Our target is a bacterial protein containing a phasin domain. The site we are looking at is helical, with a stretch of hydrophobic side chains bordered by charged and polar ones.

Here is the target sequence: MVEQFQKFGEEFHRAGKNGFDAAIRSFGDVNQGLQAIATKVADYQKKALEDGTRTFEKLMGAKSIEQAVEIQAQFAKTAYDTYIAEMSKIGQMYVAVARNAYKPVAQTVDKRAQEATS

And here is the starting minibinder, 83 residues long: GMPSGLNKVLAAIFEVGMSFIKDGGITEREKRDFRSILRDMLRAEDRVNDAAAAGDVAEADRIDEEAGDEAASKLHEVWRRHN

Predicted structure:
């Protein structure tokens, strides 16, 4: 589970940075979209830390190794479910940004790309 | 790529927390030290959010990495002092 968090963080930082640089070269509406993505990422990171802190409080109250393992297992499951949900939302935001960046020439192509992922 | 600071803190919470439980428990002072470290990291994540909202992704990444490294190191130091 910890390895999944590390890989997610690496992929997310790379994708956000590259997309942000490209949008700055493009147009204002795209810039607003990339700022929204960056904010969503930061908000997810803060929520993940808050959940980790809450899990630490539970671990400090654990009365057995078995209870501690169960607390960690439940956190891992919740963290994975949250990760999947947030990546889906962020992916949809990237698609919307891409559509806005290529409106004049690529509008027909972009609407077909969304069809392929649904 | 490089692991984010947040991921290092989450890993440290699990690794160090489990180590204390396996060793037979954590003292009240050590609990206070953990809480203080995590509170400082939460404040740093507020600064990450502010930088991201301003569109400064590089600054957000820098704050997260530096604060995460420091927090993770301090969490491991609480365990080291215990032993």
């Amino acid at each position: 589970m910890v390895e999944q968090f590390q890989k997610f963080g690496e992929e997310f930082h790379r994708a956000g940075k590259n997309g942000f640089d490209a949008a700055i070269r493009s147009f204002g509406d795209v810039n607003q979209g990339l700022q929204a993505i960056a904010t969503k990422v930061a908000d997810y990171q803060k929520k993940a830390l808050e959940d980790g802190t809450r899990t630490f409080e539970k671990l400090m109250g654990a009365k057995s190794i078995e209870q501690a393992v169960e607390i960690q297992a439940q956190f891992a499951k919740t963290a994975y479910d949250t990760y999947i949900a947030e990546m889906s939302k962020i992916g949809q935001m990237y698609v919307a940004v891409a559509r806005n960046a290529y409106k004049p020439v690529a509008q027909t192509v972009d609407k077909r790309a969304q069809e392929a992922t649904s | 790529g490089m692991p984010s600071g947040l991921n290092k803190v989450l890993a440290a919470i699990f690794e160090v927390g489990m180590s204390f439980i396996k060793d037979g428990g954590i003292t009240e002072r050590e609990k206070r030290d953990f809480r203080s470290i995590l509170r400082d990291m939460l404040r740093a994540e507020d600064r990450v959010n502010d930088a991201a909202a301003a569109g400064d992704v590089a600054e957000a990444d820098r704050i997260d990495e530096e604060a995460g490294d420091e927090a993770a190191s301090k969490l491991h130091e609480v365990w080291r002092r215990h032993n």

All the structures and binding effects are predictions, not measurements, and may be mistaken.

At the start, the binder's first helix sets Ile13, Phe14 and Ile21 against the target around Phe56, Leu59 and Phe75. Its second helix covers target Leu49 and forms salt bridges to target Lys46 and Glu57. Every change is made in the binder, and each design is built on, and compared with, the best design so far.

We begin with tyrosine in place of Asn7, phenylalanine in place of Ile13 and valine in place of Arg35. The combination is computed to be unfavorable. Ile13 had rested on target Phe56, and valine cannot keep Arg35's salt bridge to target Glu57. The new complex has no reliable model, so any cause is an inference.

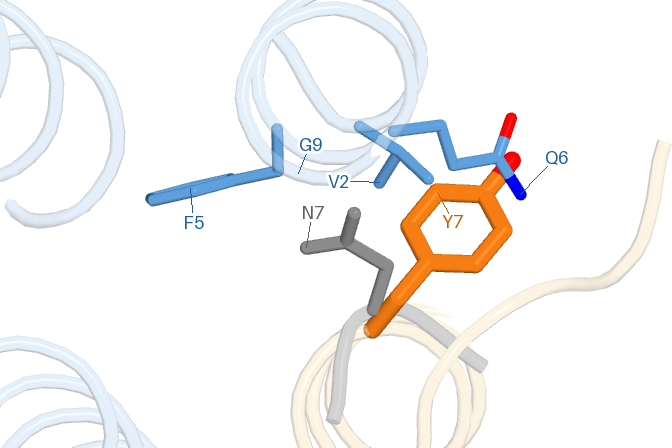
Tyrosine (orange) in place of Asn7 (gray), overlaid on the earlier pose, with target Phe5, Gln6 and Gly9 in blue. The close-ups each come from a single predicted structure, whose polar contacts are dashed; the text follows the consensus of the predictions, so the two can differ.

Methionine in place of Leu38, with proline in place of Asp46, is also computed to be unfavorable. These second-helix positions had met target Thr53 and Lys46, respectively. The binder's placement becomes uncertain, perhaps because proline both removes a salt bridge and interrupts the helix's backbone hydrogen bonding.

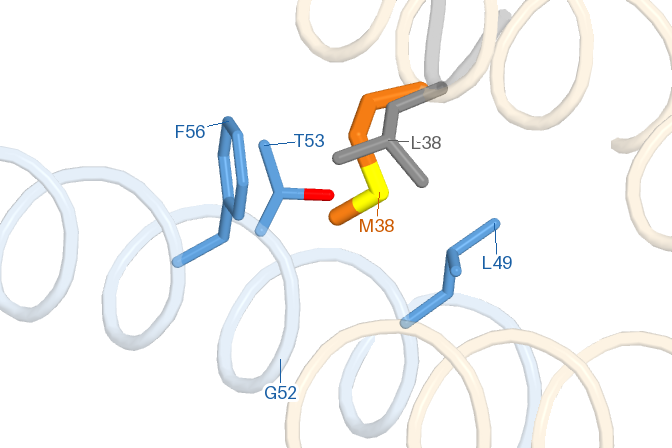
Methionine in place of Leu38, overlaid on the earlier pose, near target Thr53 and Phe56.

Next come leucine in place of Lys31 and valine in place of Leu42, a pair computed to be unfavorable. Lys31 had leaned on target Met60, and Leu42 on target Leu49 and Glu50. No dependable pose emerges, though valine's shorter reach and poorer fit to helices could matter.

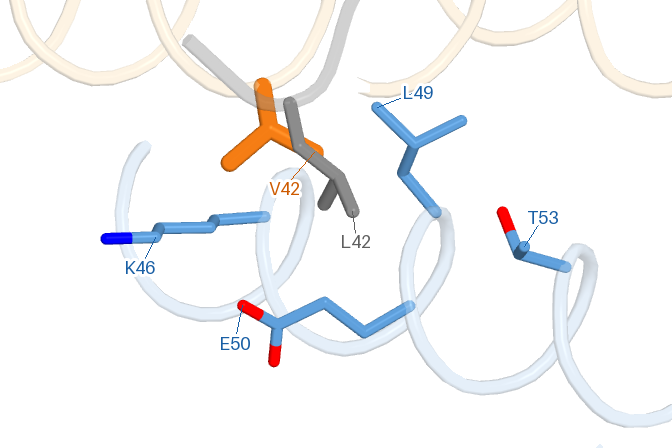
Valine in place of Leu42, with target Leu49, Glu50 and Thr53.

With valine in place of Pro3, aspartate in place of Arg35 and isoleucine in place of Leu38, the result is computed to be unfavorable. The new contacts are unresolved. Aspartate would bring a negative charge toward target Glu57, plausibly turning attraction into repulsion.

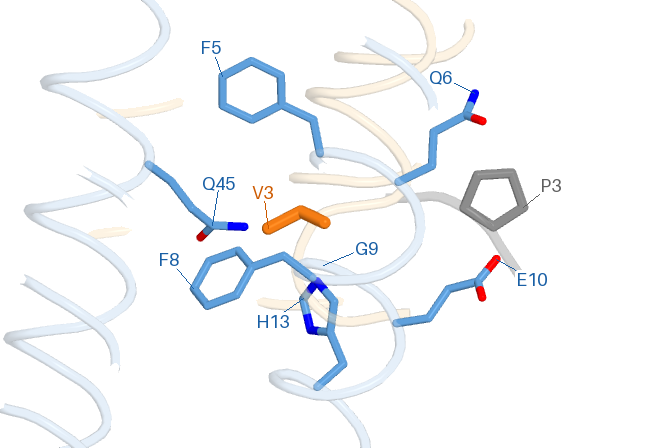
Valine in place of Pro3, overlaid on the earlier pose, near target Glu10 and Gln45.

Now take tyrosine in place of Ile13 and tryptophan in place of both Phe14 and Lys31. This design is computed to be unfavorable. Phe14 had nestled among target Thr55, Gln72 and Phe75. Larger rings may crowd the interface, but the binder cannot be placed well enough to tell.

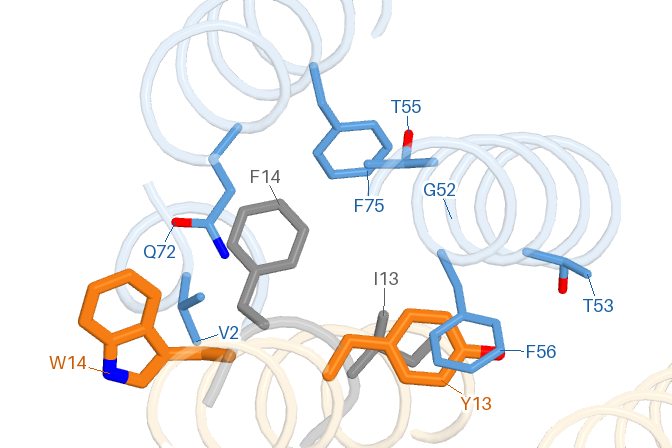
Tryptophan in place of Phe14 and tyrosine in place of Ile13, overlaid on the earlier pose, near target Phe56 and Phe75.

Serine in place of Leu10, valine in place of Ile21 and tyrosine in place of Arg35 are together computed to be unfavorable. There is no trustworthy pose, but valine shortens the side chain that reached target Leu59, and tyrosine gives up the charge paired with target Glu57.

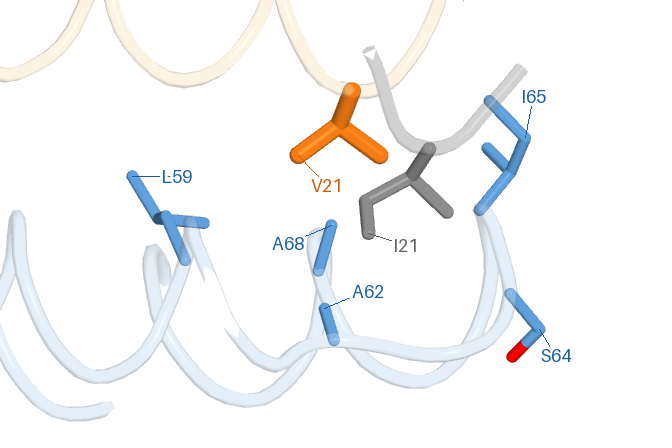
Valine in place of Ile21, with target Leu59, Ile65 and Ala68.

What about leucine in place of Ile26 and methionine in place of Leu42? The effect is computed to be roughly neutral, and neither is kept. The new loop leucine still meets target Met60, and the methionine still covers target Leu49 and Glu50. The binder shifts, gaining a hydrogen bond from its Asp64 to target Gln45 while Phe14 leaves target Phe75, so gains and losses may cancel.

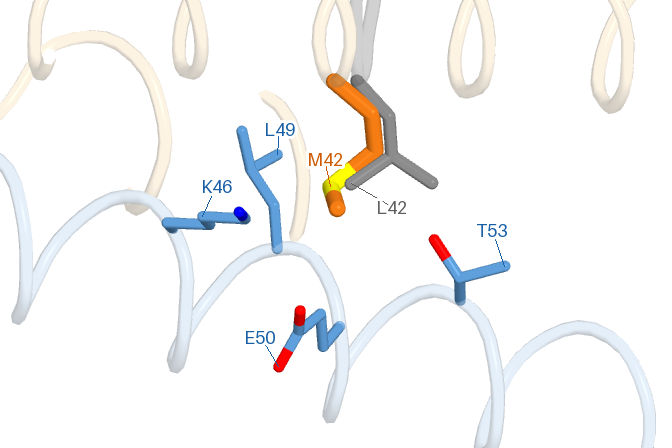
Methionine in place of Leu42, with target Lys46, Leu49 and Glu50.

A design with methionine in place of Lys31 and tryptophan in place of Val57 is computed to be unfavorable. Val57, in the third helix, had touched target Phe20. Tryptophan may be too bulky there, though without a credible pose or a separate test we cannot blame either change.

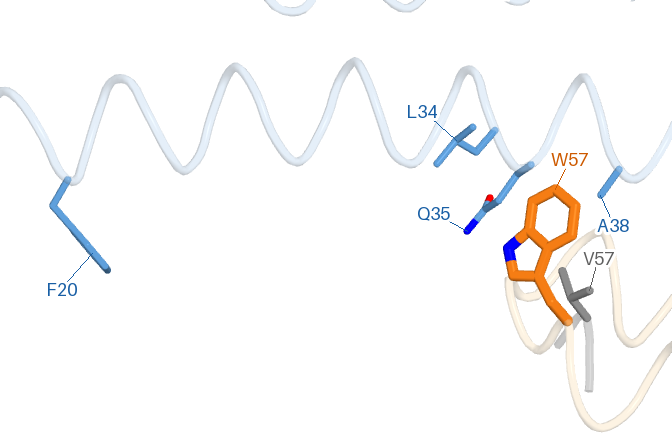
Tryptophan in place of Val57, with target Phe20, Leu34 and Ala38.

Leucine in place of Ala11, isoleucine in place of Arg35 and proline in place of Asp46 make a set computed to be unfavorable. Ala11 had no consistent partner, whereas the other two formed the salt bridges to target Glu57 and Lys46. Losing those, and putting proline in a helix, could explain why the docking is uncertain.

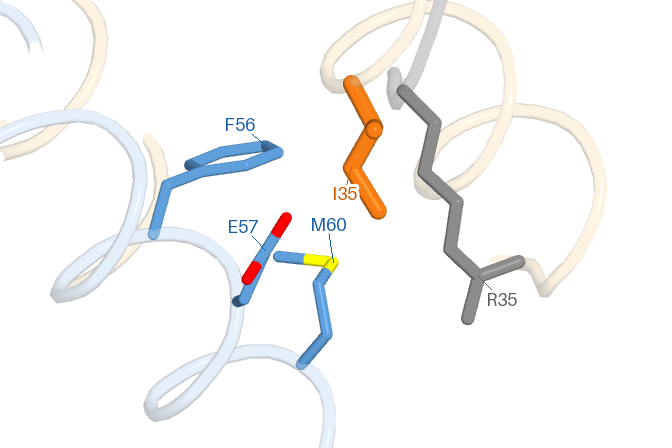
Isoleucine in place of Arg35, with target Phe56, Glu57 and Met60.

We turn to tryptophan in place of Phe34 and leucine in place of Ala53, which is computed to be unfavorable. Phe34 had pressed against target Phe56, while Ala53 only grazed target Gln35 and Thr39. Both changes add bulk, but the model is too uncertain to show what goes amiss.

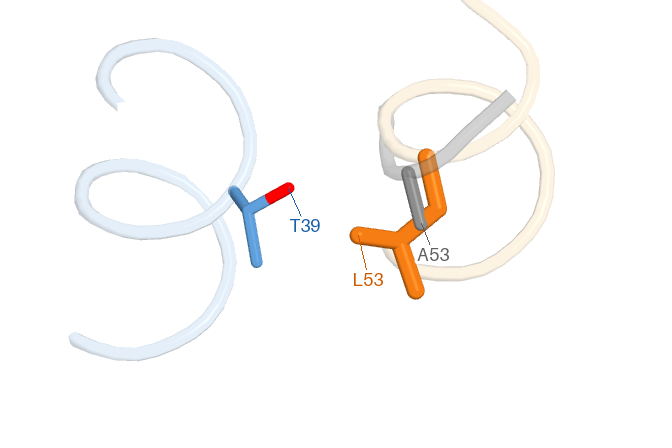
Leucine in place of Ala53, overlaid on the earlier pose, near target Thr39.

Putting lysine in place of Pro3, tyrosine in place of Phe14 and glutamine in place of Ile26 is computed to be unfavorable. The binder finds no convincing position. Polar groups may be poor partners for target Phe75 and Met60, which Phe14 and Ile26 had covered.

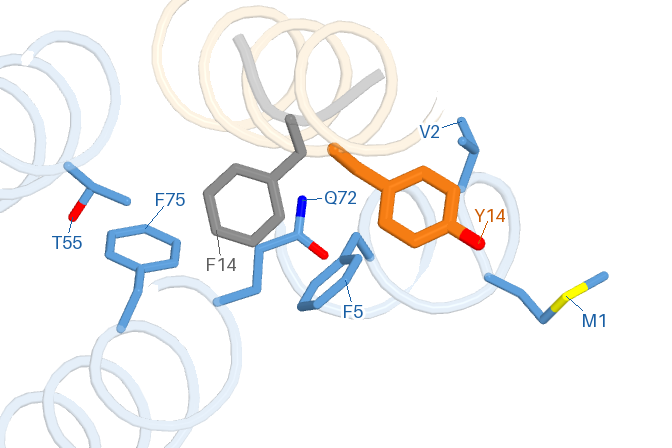
Tyrosine in place of Phe14, with target Thr55, Gln72 and Phe75.

Next come tyrosine in place of Glu45 and arginine in place of Ala53. This pair is computed to be strongly favorable and gives us a new best design so far. Where the glutamate lay only against target Lys46, the tyrosine spans target Gln45, Lys46 and Leu49. Arg53 merely brushes the target, now including Asp43, and binder Leu10 picks up target Phe75. Broader packing and a positive charge near an acid may both help, but we cannot separate them.

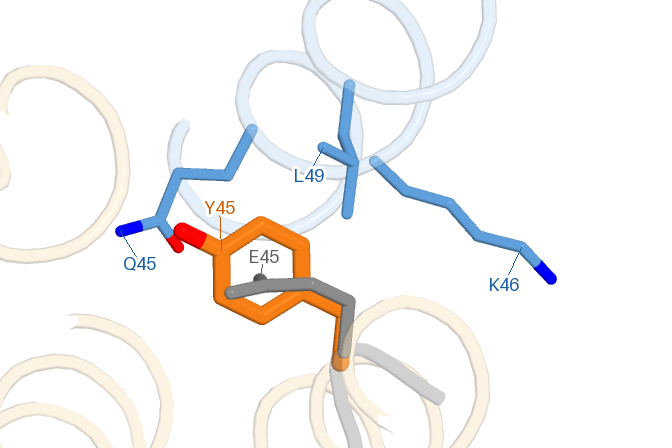
Tyrosine in place of Glu45, with target Gln45, Lys46 and Leu49.

On that background, isoleucine in place of Met2, proline in place of Phe14 and isoleucine in place of Asp46 are computed to be strongly unfavorable. No reliable pose remains. Proline removes the ring that met target Thr55, Leu59, Gln72 and Phe75, and probably distorts the first helix. The salt bridge to target Lys46 also becomes impossible.

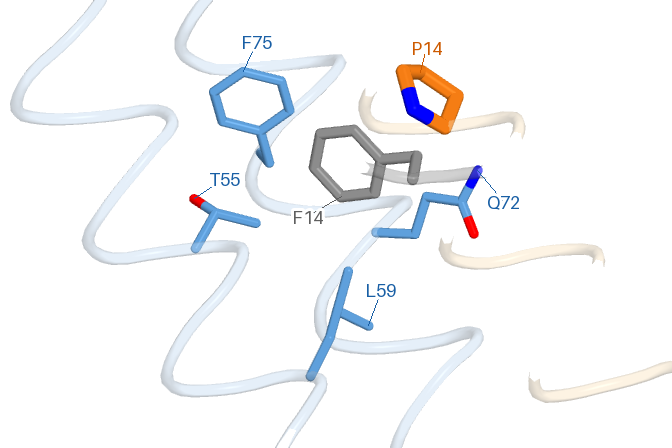
Proline in place of Phe14, with target Thr55, Leu59, Gln72 and Phe75.

Consider tryptophan in place of Met2, tyrosine in place of Leu10 and phenylalanine in place of Gly17. This is computed to be unfavorable by a wide margin. Position 2 trades target Tyr83 for Val41 and Gln45, Tyr10 hydrogen-bonds to the backbone of target Gly52, and Phe17 reaches target Phe56, Leu59 and Met60. Binder Leu6, however, loses its hold on target Gln45, Ala48 and Leu49. The added rings may make their contacts at the expense of the existing fit.

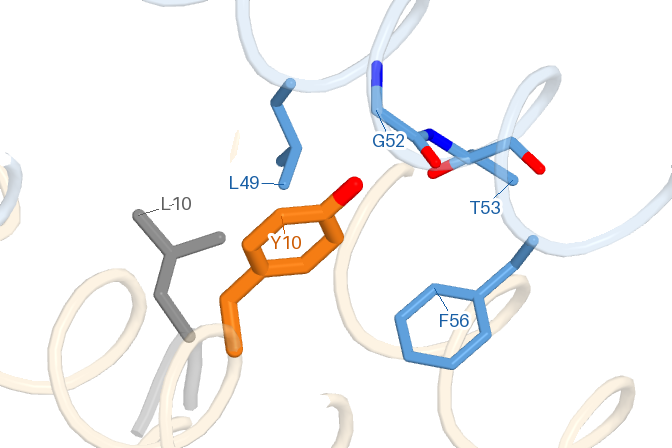
Tyrosine in place of Leu10, with the old binder overlaid on the new pose, near target Leu49 and Gly52.

Now take phenylalanine in place of Pro3, alanine in place of Lys22 and lysine in place of Tyr45. The result is computed to be favorable, and all three are carried forward. Where the proline met target Gln45, Phe3 lies on target Val41 and Ala42. Lys45 keeps the tyrosine's packing partners, presumably through its long carbon chain, and adds a hydrogen bond to target Gln45. Position 22 still only skims target Ile65. Binder Leu6 loses its packing here too, but Met2 and Asn7 gain hydrogen bonds with target Gln45, which may compensate. No single change can take the credit.

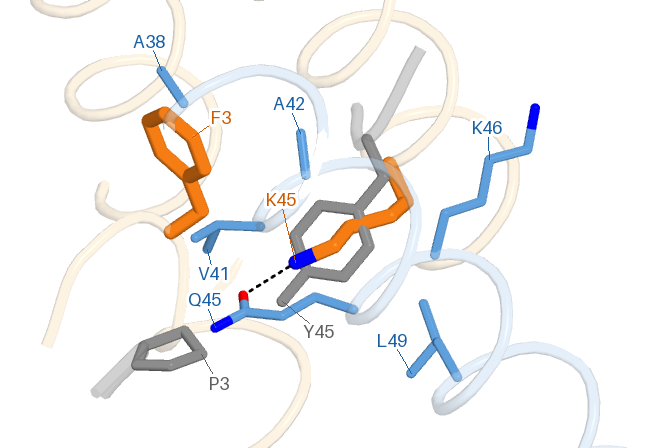
Lysine in place of Tyr45 and phenylalanine in place of Pro3, with target Val41, Ala42, Gln45 and Leu49.

Tyrosine in place of Leu10, with methionine in place of Leu42, is computed to be strongly unfavorable. Tyr10 keeps leucine's contacts with target Leu49 and Gly52 and adds hydrogen bonds to the target backbone at Gly52 and Thr53. Yet position 42 lets go of target Thr53, and binder Asn7 loses its bond to target Gln45. Methionine here was part of a neutral pair earlier, so tyrosine is the likelier cause, though the background differs.

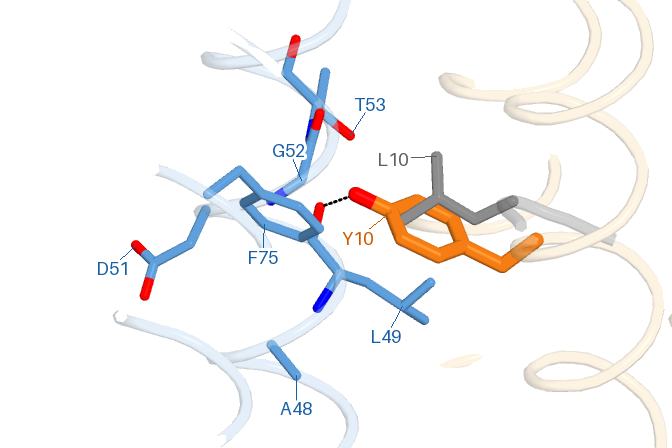
Tyrosine in place of Leu10, with target Leu49, Gly52 and Thr53.

With arginine in place of Phe3, phenylalanine in place of Leu10 and tyrosine in place of Phe14, the design is computed to be unfavorable. Phe10 retains leucine's partners, and Tyr14 hydrogen-bonds to the target backbone at Gly52 and Phe56. But Arg3 leaves target Val41 and Ala42 without finding a stable partner, and binder Met2 and Asn7 lose their bonds to target Gln45. A loosened N-terminal segment may outweigh the gains.

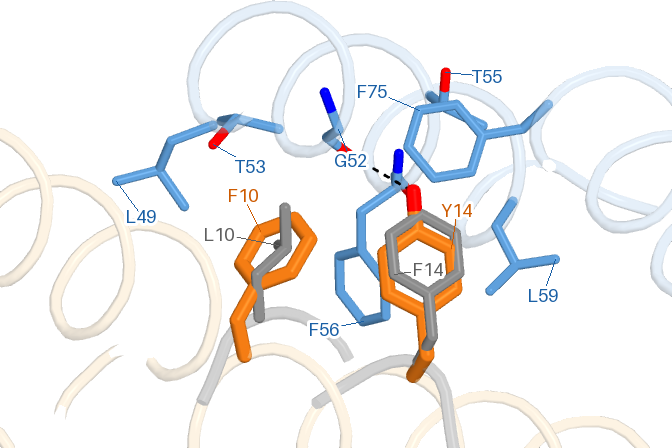
Tyrosine in place of Phe14 and phenylalanine in place of Leu10, with target Gly52, Phe56 and Phe75.

Tyrosine in place of Phe34 and glutamate in place of Asp46 are computed to be about neutral, so the best design so far stands. The ring still sits on target Phe56 and Met60, and the acid still pairs with target Lys46. Each replacement appears to do its predecessor's job.

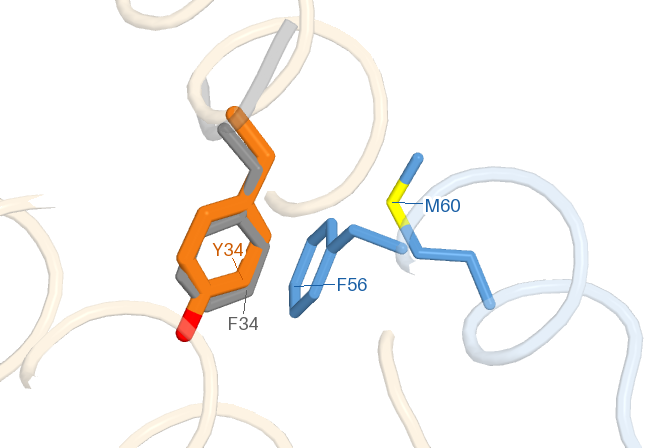
Tyrosine in place of Phe34, with target Phe56 and Met60.

What about glutamine in place of Leu6 and glutamate in place of both Leu42 and Asp46? This is computed to be strongly unfavorable. Gln6 hydrogen-bonds to the backbone of target Gln45, while binder Met2 and Asn7 lose their bonds to that residue, which suggests competition. Glu42 hydrogen-bonds to target Thr53, but puts an acid where leucine covered target Leu49 and Glu50. Glu46 keeps its salt bridge and was tolerated before, making it a less likely cause.

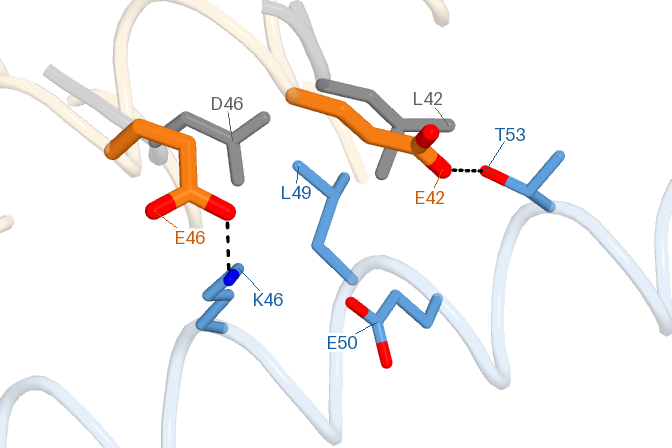
Glutamate in place of Leu42 and Asp46, with target Lys46, Leu49, Glu50 and Thr53.

The best design overall, then, has phenylalanine in place of Pro3, alanine in place of Lys22, lysine in place of Glu45 and arginine in place of Ala53. Relative to the start, it is computed to be strongly favorable, and its interface is modelled with confidence.

Here is its sequence: GMFSGLNKVLAAIFEVGMSFIADGGITEREKRDFRSILRDMLRAKDRVNDAARAGDVAEADRIDEEAGDEAASKLHEVWRRHN

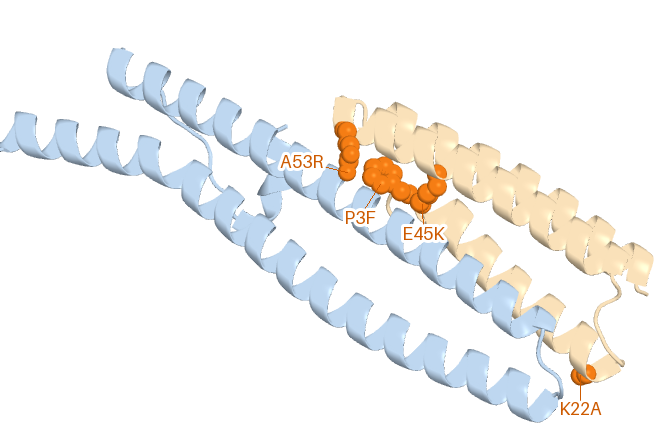
The whole final complex, with the target pale blue, the binder pale orange and the side chains that differ from the start as orange spheres.

So what does this target want? The predictions favor a hydrophobic binder face over target Leu49, Phe56, Leu59 and Met60. Leu10, Ile13, Phe14, Met18 and Ile21 supply it from the first helix, Ile26 from the loop, and Phe34, Leu38, Met41 and Leu42 from the second helix. Tyrosine appears acceptable at binder position 34.

Around that face, they favor complementary charges: binder Arg35 for target Glu57, an acid at 46 for target Lys46, and Arg53, which in the final model forms a salt bridge with target Asp43. They also favor a hydrophobic ring at binder position 3, a long side chain at 45 that can both pack and donate a hydrogen bond, and intact bonds from Met2 and Asn7 to target Gln45.

They disfavor designs with proline in the interface helices, bigger rings at binder positions 10 and 14, an acid at 42, or the loss of Arg35. Those changes all came in combinations, so each warning is an inference. And a new hydrogen bond is no guarantee of better predicted binding, since it has to be weighed against the contacts lost along with it.